# Editing a helical minibinder against a HEPN domain protein

An exposed phenylalanine stands out on a helix of the target, a bacterial HEPN domain-containing protein. Methionines and charged side chains surround its ring, and a loop with a pair of glycines lies farther along the surface. All structures and binding outcomes here are computed predictions, not measurements.

Target sequence: MKEFAATEWQRALRTLASGSQLVDTDPDSAASRAYYAAFHALTALFALRGQTFSKHSALRGALHRELIKTGQWSADIGRSYDFLIDMRETGDYGGLISVSQNDAGMALAKAESIIEAVKQYCPEFA

Starting binder sequence: MPLSPEEARRFFKRAREQLRRRLRILDFYIEEGSPPAARESKRVIEAALAVLGGSEDEYREIARAAAELFERLD

The binder has 74 residues, so any higher number below belongs to the target. Its first helix lies along the site. At one end, Gln18 hydrogen-bonds to the target loop's backbone at Gly94 and Leu96. Arg21, Arg22 and Arg24 form salt bridges with target Glu89, Asp103 and Asp86, respectively. Ile25, Phe28 and Tyr29 gather around the target's phenylalanine, Phe83, and Glu32 pairs with target Lys110. This design is the first running best.

## Round 1: Q18K, R21H, F28V

For this binder, these edits are predicted to hinder binding severely. Gln18 loses the amide that meets the target loop, Arg21 loses the long cation that reaches Glu89, and Phe28 loses the ring beside Phe83. The variant cannot be placed reliably, and blame cannot be divided. The edits are dropped.

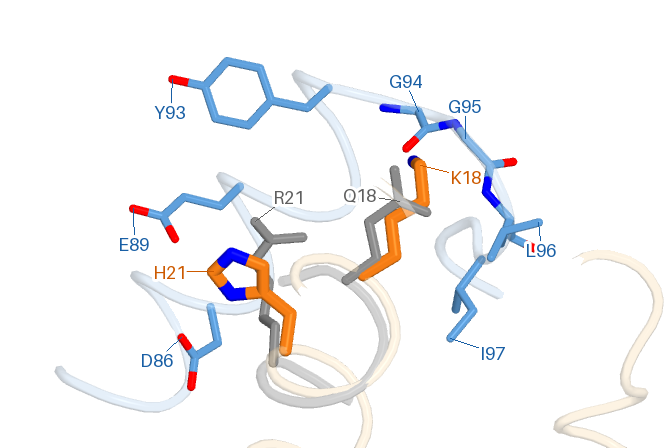
Q18K and R21H overlaid on the earlier pose near Glu89 and Leu96, with old side chains gray, new ones orange and target residues blue. The close-ups each come from a single predicted structure, whose polar contacts are dashed; the text counts only contacts that most of the models share.

## Round 2: A15Y, R21H

The predicted outcome for this pair, against the running best, is a large loss. On the first helix, Tyr15 rests against target Leu96, which alanine only grazes. His21 hydrogen-bonds to target Asp86 but gives up the Glu89 salt bridge and Thr90 contact. A shorter, mostly neutral side chain probably suits this acidic patch less well, though A15Y may contribute. Neither is kept.

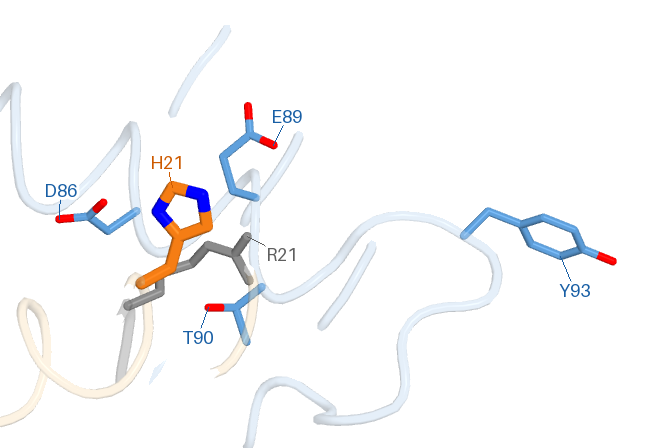
R21H beside target Asp86, Glu89 and Thr90.

## Round 3: R21M, F28M, E31I

In the prediction, this trio seems to hurt binding badly. Methionine offers neither Arg21's charge for target Glu89 nor Phe28's flat face for Phe83. Glu31 only brushes target Arg79, making it a less obvious suspect, but no dependable pose emerges to check this. The running best stands.

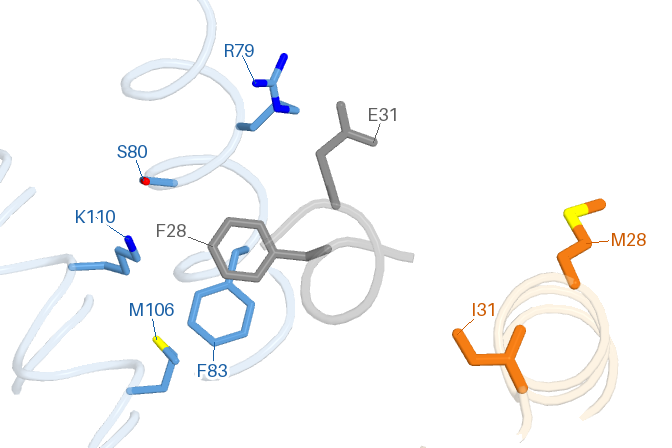
F28M and E31I overlaid on the earlier pose near target Arg79, Phe83 and Lys110.

## Round 4: Q18E, K42R

Compared with the running best, these edits are predicted to reduce affinity sharply. Q18E puts a charge where a neutral amide meets the target loop, while Lys42, on the second helix, has no lasting target contact. The variant's placement is uncertain, leaving the size of the loss unexplained. Both are discarded.

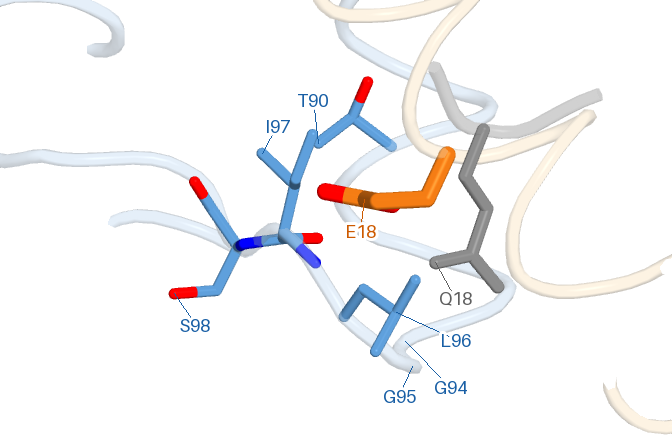
Q18E overlaid on the earlier pose near target Gly94, Gly95 and Leu96.

## Round 5: Q18Y, I25D, Y29M

The computed verdict is greatly reduced binding. Ile25 normally nestles against target Phe83, Asp86 and Met87, where aspartate would plausibly be both partly buried and repelled. Tyr18 adds bulk at the target loop, and Met29 lacks the hydroxyl that bonds to Asp103. No trustworthy arrangement is found, and nothing carries forward.

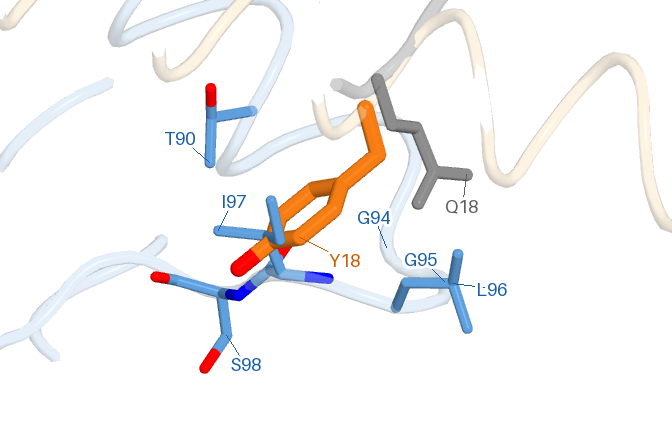
Q18Y overlaid on the earlier pose near target Gly94, Leu96 and Ile97.

## Round 6: V44E, I62V, D74R

For this binder, the set is predicted to be roughly binding-neutral. The positions lie on the second helix, third helix and C-terminus, and none steadily touches the target before or after. Elsewhere, binder Phe11 and Phe70 reach target Leu96, and Gln18 bonds to the Ile97 backbone. These additions bring no clear advantage, so the running best stays.

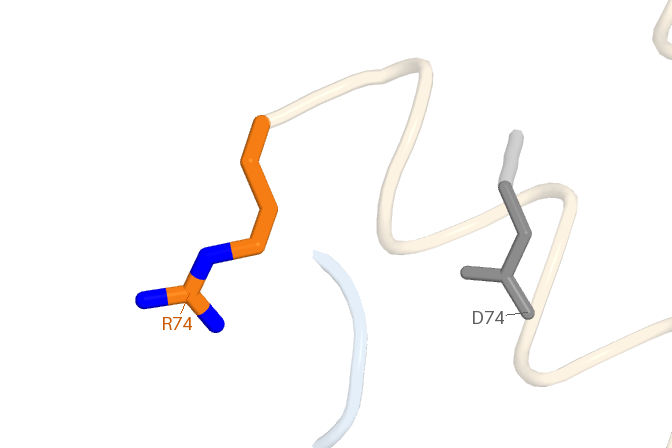
D74R with the old binder overlaid on the new pose and no target residue close enough to draw.

## Round 7: Q18R, F28V

Against the running best, the modelled outcome is a heavy loss. As in round 1, a long cation replaces the glutamine at the target loop, and valine replaces a ring that spans from target Arg79 to Lys110. Again the binder finds no convincing seat. Either change could be responsible, and both are dropped.

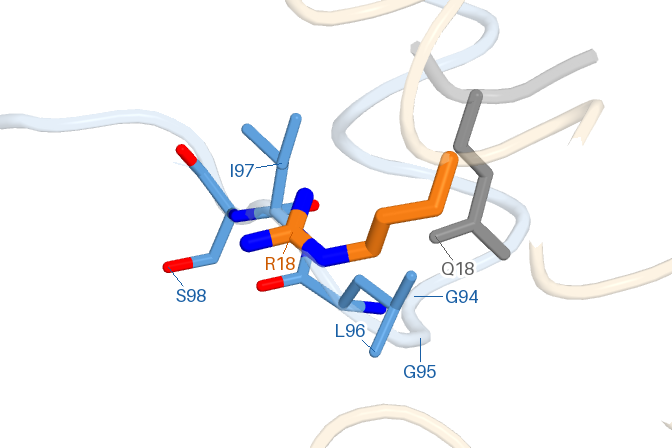
Q18R overlaid on the earlier pose near target Gly94, Gly95 and Leu96.

## Round 8: R21N, R24N, Y29I

This combination seems to hurt predicted binding greatly. Short, neutral asparagines cannot reproduce the arginine salt bridges to target Glu89 and Asp86, and isoleucine cannot hydrogen-bond to Asp103. Leaving these acids without their partners may explain why no reliable complex appears. The edits are set aside.

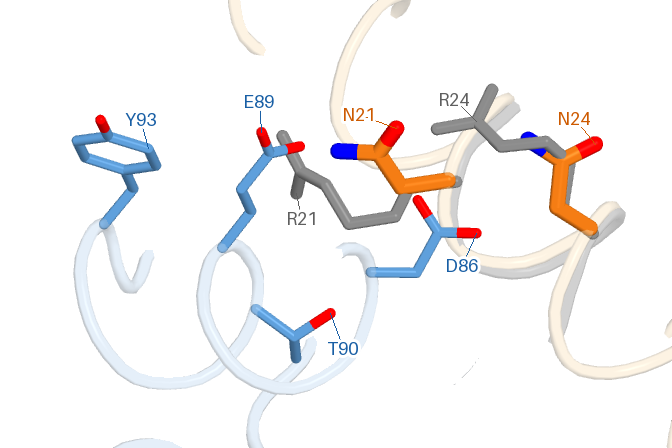
R21N and R24N overlaid on the earlier pose near target Asp86 and Glu89.

## Round 9: Q18E, Y29R, P36D

These edits are predicted to reduce affinity relative to the running best. The binder shifts, with Glu18 keeping the backbone bond to target Leu96 but losing that to Gly94. Arg29 forms a salt bridge with target Asp103 and still touches Met106, but leaves Phe83. Asp36, on the second helix, makes no steady contact. Lost aromatic packing is one possible cause. None is kept.

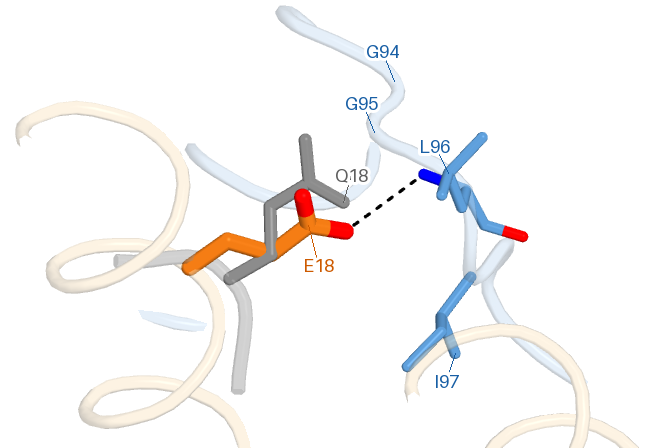
Q18E beside target Gly94, Gly95, Leu96 and Ile97.

## Round 10: Q18L, Y29I, E32A

The predicted verdict is much weaker binding. Each edit removes a polar group with a target partner: Gln18's amide at the loop, Tyr29's hydroxyl at Asp103 and Glu32's carboxylate at Lys110. Hydrocarbon side chains cannot make those bonds, which may be why the pose is unresolved. The running best is unchanged.

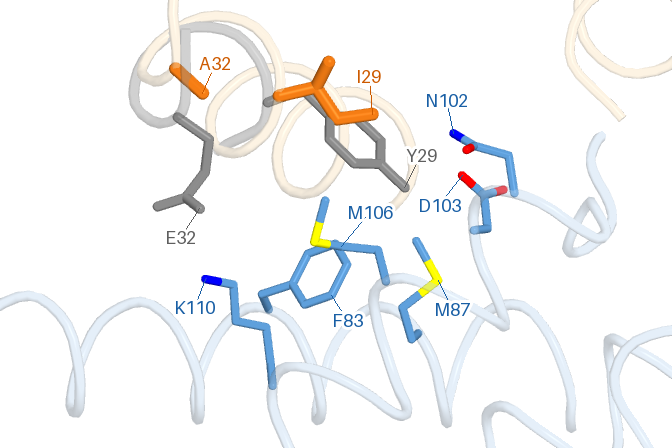
Y29I and E32A overlaid on the earlier pose near target Phe83, Asp103 and Lys110.

## Round 11: R24H, F28W, Y29N

For this binder, the trio is expected to hinder binding strongly. His24 probably cannot sustain the salt bridge to target Asp86. Around target Phe83, one binder ring grows while its neighbour disappears, plausibly spoiling the fit. Without a credible pose this remains inference, and all three are dropped.

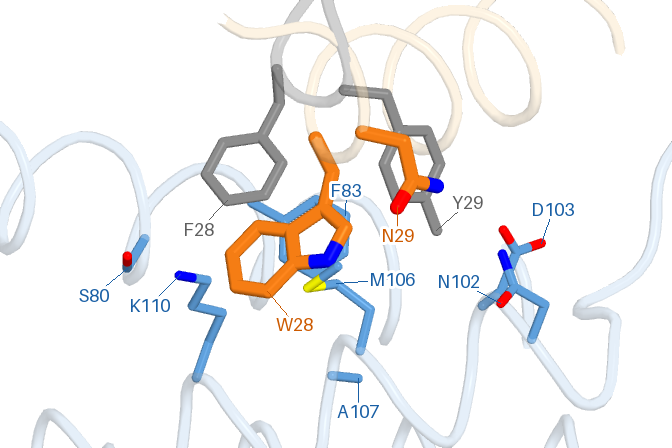
F28W and Y29N overlaid on the earlier pose near target Phe83, Asp103 and Met106.

## Round 12: Y29R, E46A

The computed outcome, relative to the running best, is a large loss. In a shifted pose, Arg29 pairs with target Asp103 but lacks tyrosine's contacts with Phe83 and Met106. Position 46, on the second helix, has no steady partner either way. Together with round 9, this suggests that a salt bridge does not repay the lost ring. Neither edit stays.

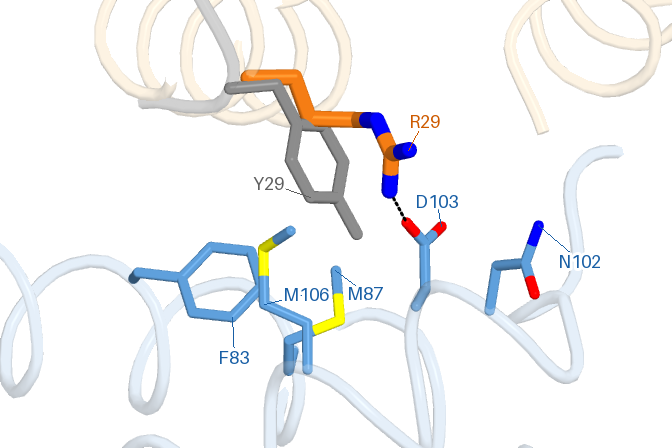
Y29R beside target Phe83, Asp103 and Met106.

## Round 13: R21L, Y29F

As modelled, this pair seems to hurt binding badly. Both replacements retain hydrophobic bulk, but leucine lacks the charge for target Glu89, and phenylalanine lacks the hydroxyl for Asp103. The binder's position becomes uncertain, hinting that bulk alone is insufficient. The pair is discarded.

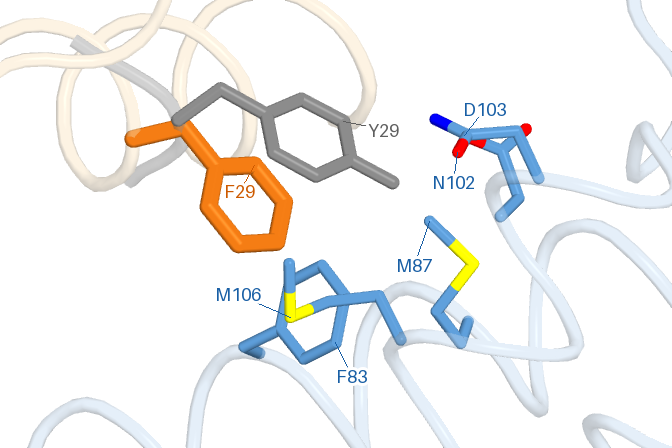
Y29F overlaid on the earlier pose near target Phe83, Asp103 and Met106.

## Round 14: R14L, Y29F

Compared with the running best, these edits are predicted to lower affinity greatly. Phe29 still lies against target Phe83 and Met106, but now touches Asp103 without a hydrogen bond. Binder Arg21 also loses contact with Thr90. Position 14, on the first helix, has no steady target contact, so the missing hydroxyl is the likelier cause, though it is not isolated. Neither is retained.

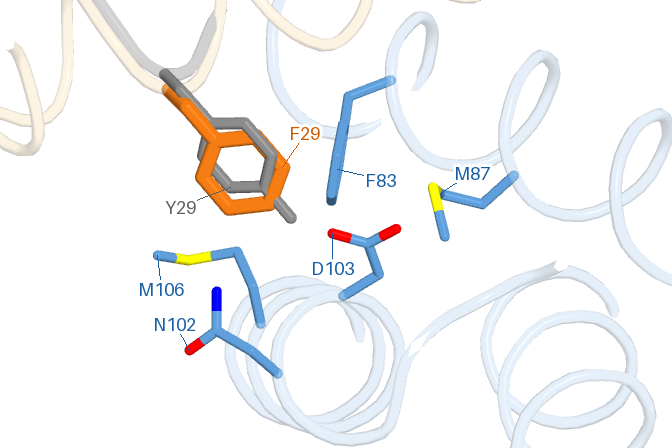
Y29F beside target Phe83, Asp103 and Met106.

## Round 15: R24Q, Y29H

The modelled verdict is sharply reduced binding. Glutamine is polar but lacks Arg24's charge for target Asp86. Histidine is aromatic but may be too short to reach Asp103 as Tyr29 does. No well-defined pose results, and the starting design remains the running best.

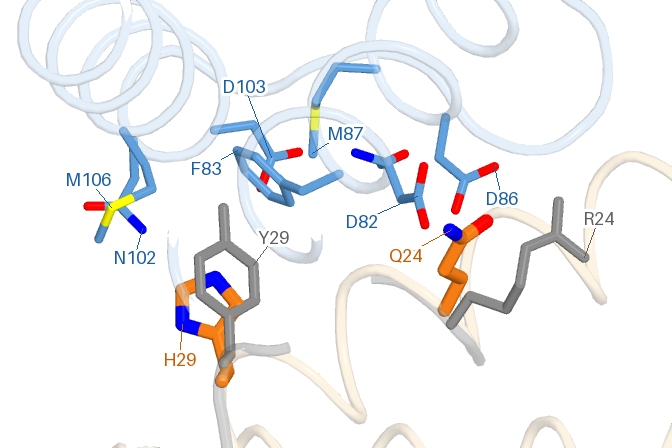
Y29H and R24Q overlaid on the earlier pose near target Phe83, Asp86 and Asp103.

## Round 16: P2S, F12R, P35G

For this binder, these edits are predicted to help binding. They sit in the N-terminal loop, first helix and second helix, without steady target contacts before or after. Elsewhere, binder Gln18, Tyr59 and Arg60 come to rest against target Leu96. The helices may settle differently, but round 6 also adds Leu96 contacts without benefit, so the contacts do not fully explain the gain. All three edits enter the new running best.

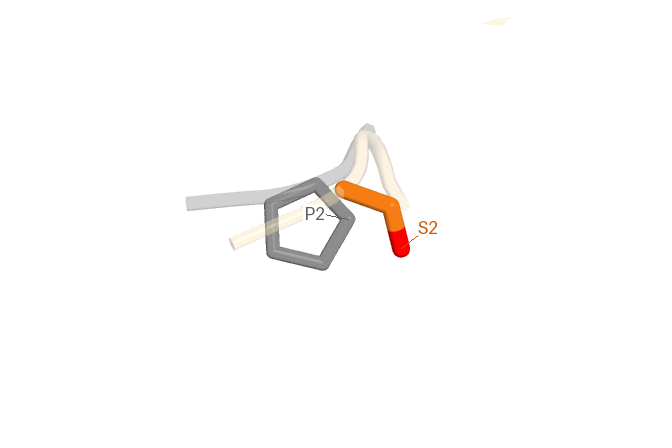
P2S, with no target residue close enough to draw.

## Round 17: R21K, R22T

The predicted outcome against the updated running best is a large loss. Lys21 keeps a positive charge for target Glu89 but lacks arginine's broad hydrogen-bonding tip. Thr22 lacks both the charge that pairs with Asp103 and the long chain that lies against Ile97. The variant has no dependable placement, and either edit could be the cause. Both are dropped.

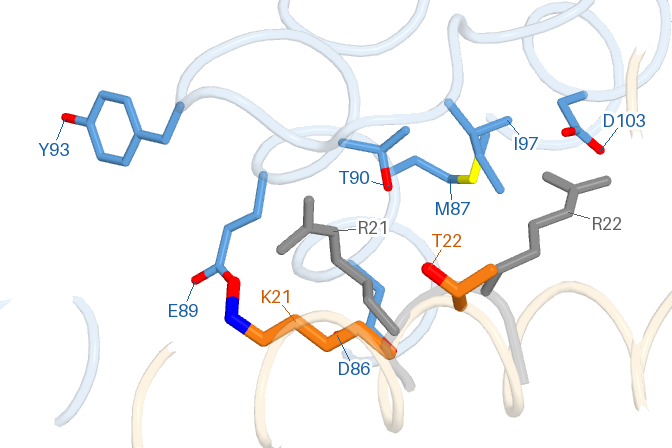
R21K and R22T near target Glu89, Ile97 and Asp103.

## Round 18: Q18E, P36E

Compared with the running best, this pair is predicted to enhance affinity greatly. Glu18 keeps the backbone bonds that Gln18 now makes to target Gly95, Leu96 and Ile97, and extends its packing from Leu96 to Gly94 and Gly95. A carboxylate is well suited to accepting bonds from backbone NH groups. Glu36 only grazes target Asn102, where proline has no steady contact.

Elsewhere, binder Arg22 bonds to the Ser98 backbone and Glu40 to Ser100, although Glu40 also approaches the like-charged Asp103. Binder Ile25, Phe28 and Tyr59 lose touch with Phe83, Met106 and Leu96, respectively. Since Q18E also appears in the losses of rounds 4 and 9, its value probably depends on the surrounding sequence, and neither edit earns sole credit. Both carry forward.

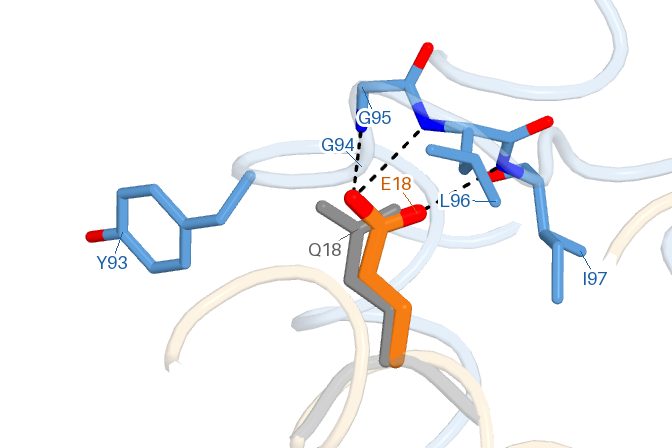
Q18E beside target Gly94, Gly95, Leu96 and Ile97.

## The overall best design

The round 18 design carries P2S, F12R, Q18E, P35G and P36E. It is predicted to bind far better than the start, with a confidently modelled interface.

Final binder sequence: MSLSPEEARRFRKRAREELRRRLRILDFYIEEGSGEAARESKRVIEAALAVLGGSEDEYREIARAAAELFERLD

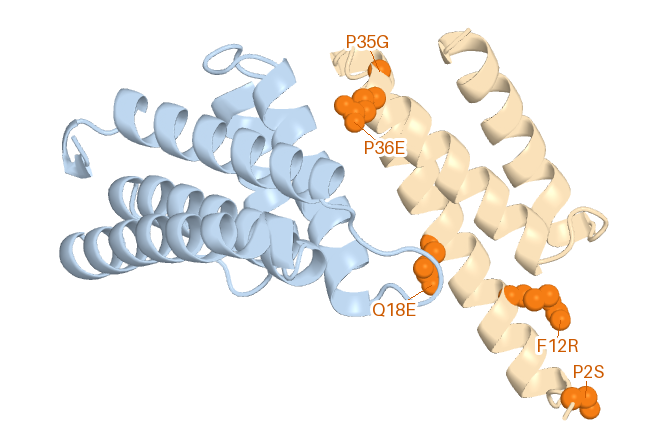
The final complex, with the target pale blue, the binder pale orange and side chains that differ from the start as orange spheres.

## What this target wants from a binder

The predictions favor a helix that matches each patch of the site. Binder position 18 suits a hydrogen-bond acceptor facing the target loop's backbone: glutamine, or glutamate in the final context. Arginines at 21, 22 and 24 meet target Glu89, Asp103 and Asp86. Hydrophobic Ile25 covers Met87, while Phe28 and Tyr29 flank Phe83, with the tyrosine hydroxyl reaching Asp103. An acid at 32 pairs with Arg79 and Lys110. From the binder's second helix, nonpolar Val44, Ala48 and Leu52 cover the target's Leu96 and Ile97 patch.

The predictions disfavor replacing those arginines, resizing the ring at 28, substituting Tyr29 even with phenylalanine, charging position 25, or putting cationic or hydrophobic residues at 18. Because the edits always come in groups, these are patterns rather than isolated effects. They favor preserving the arginine and aromatic core while varying the positions around it.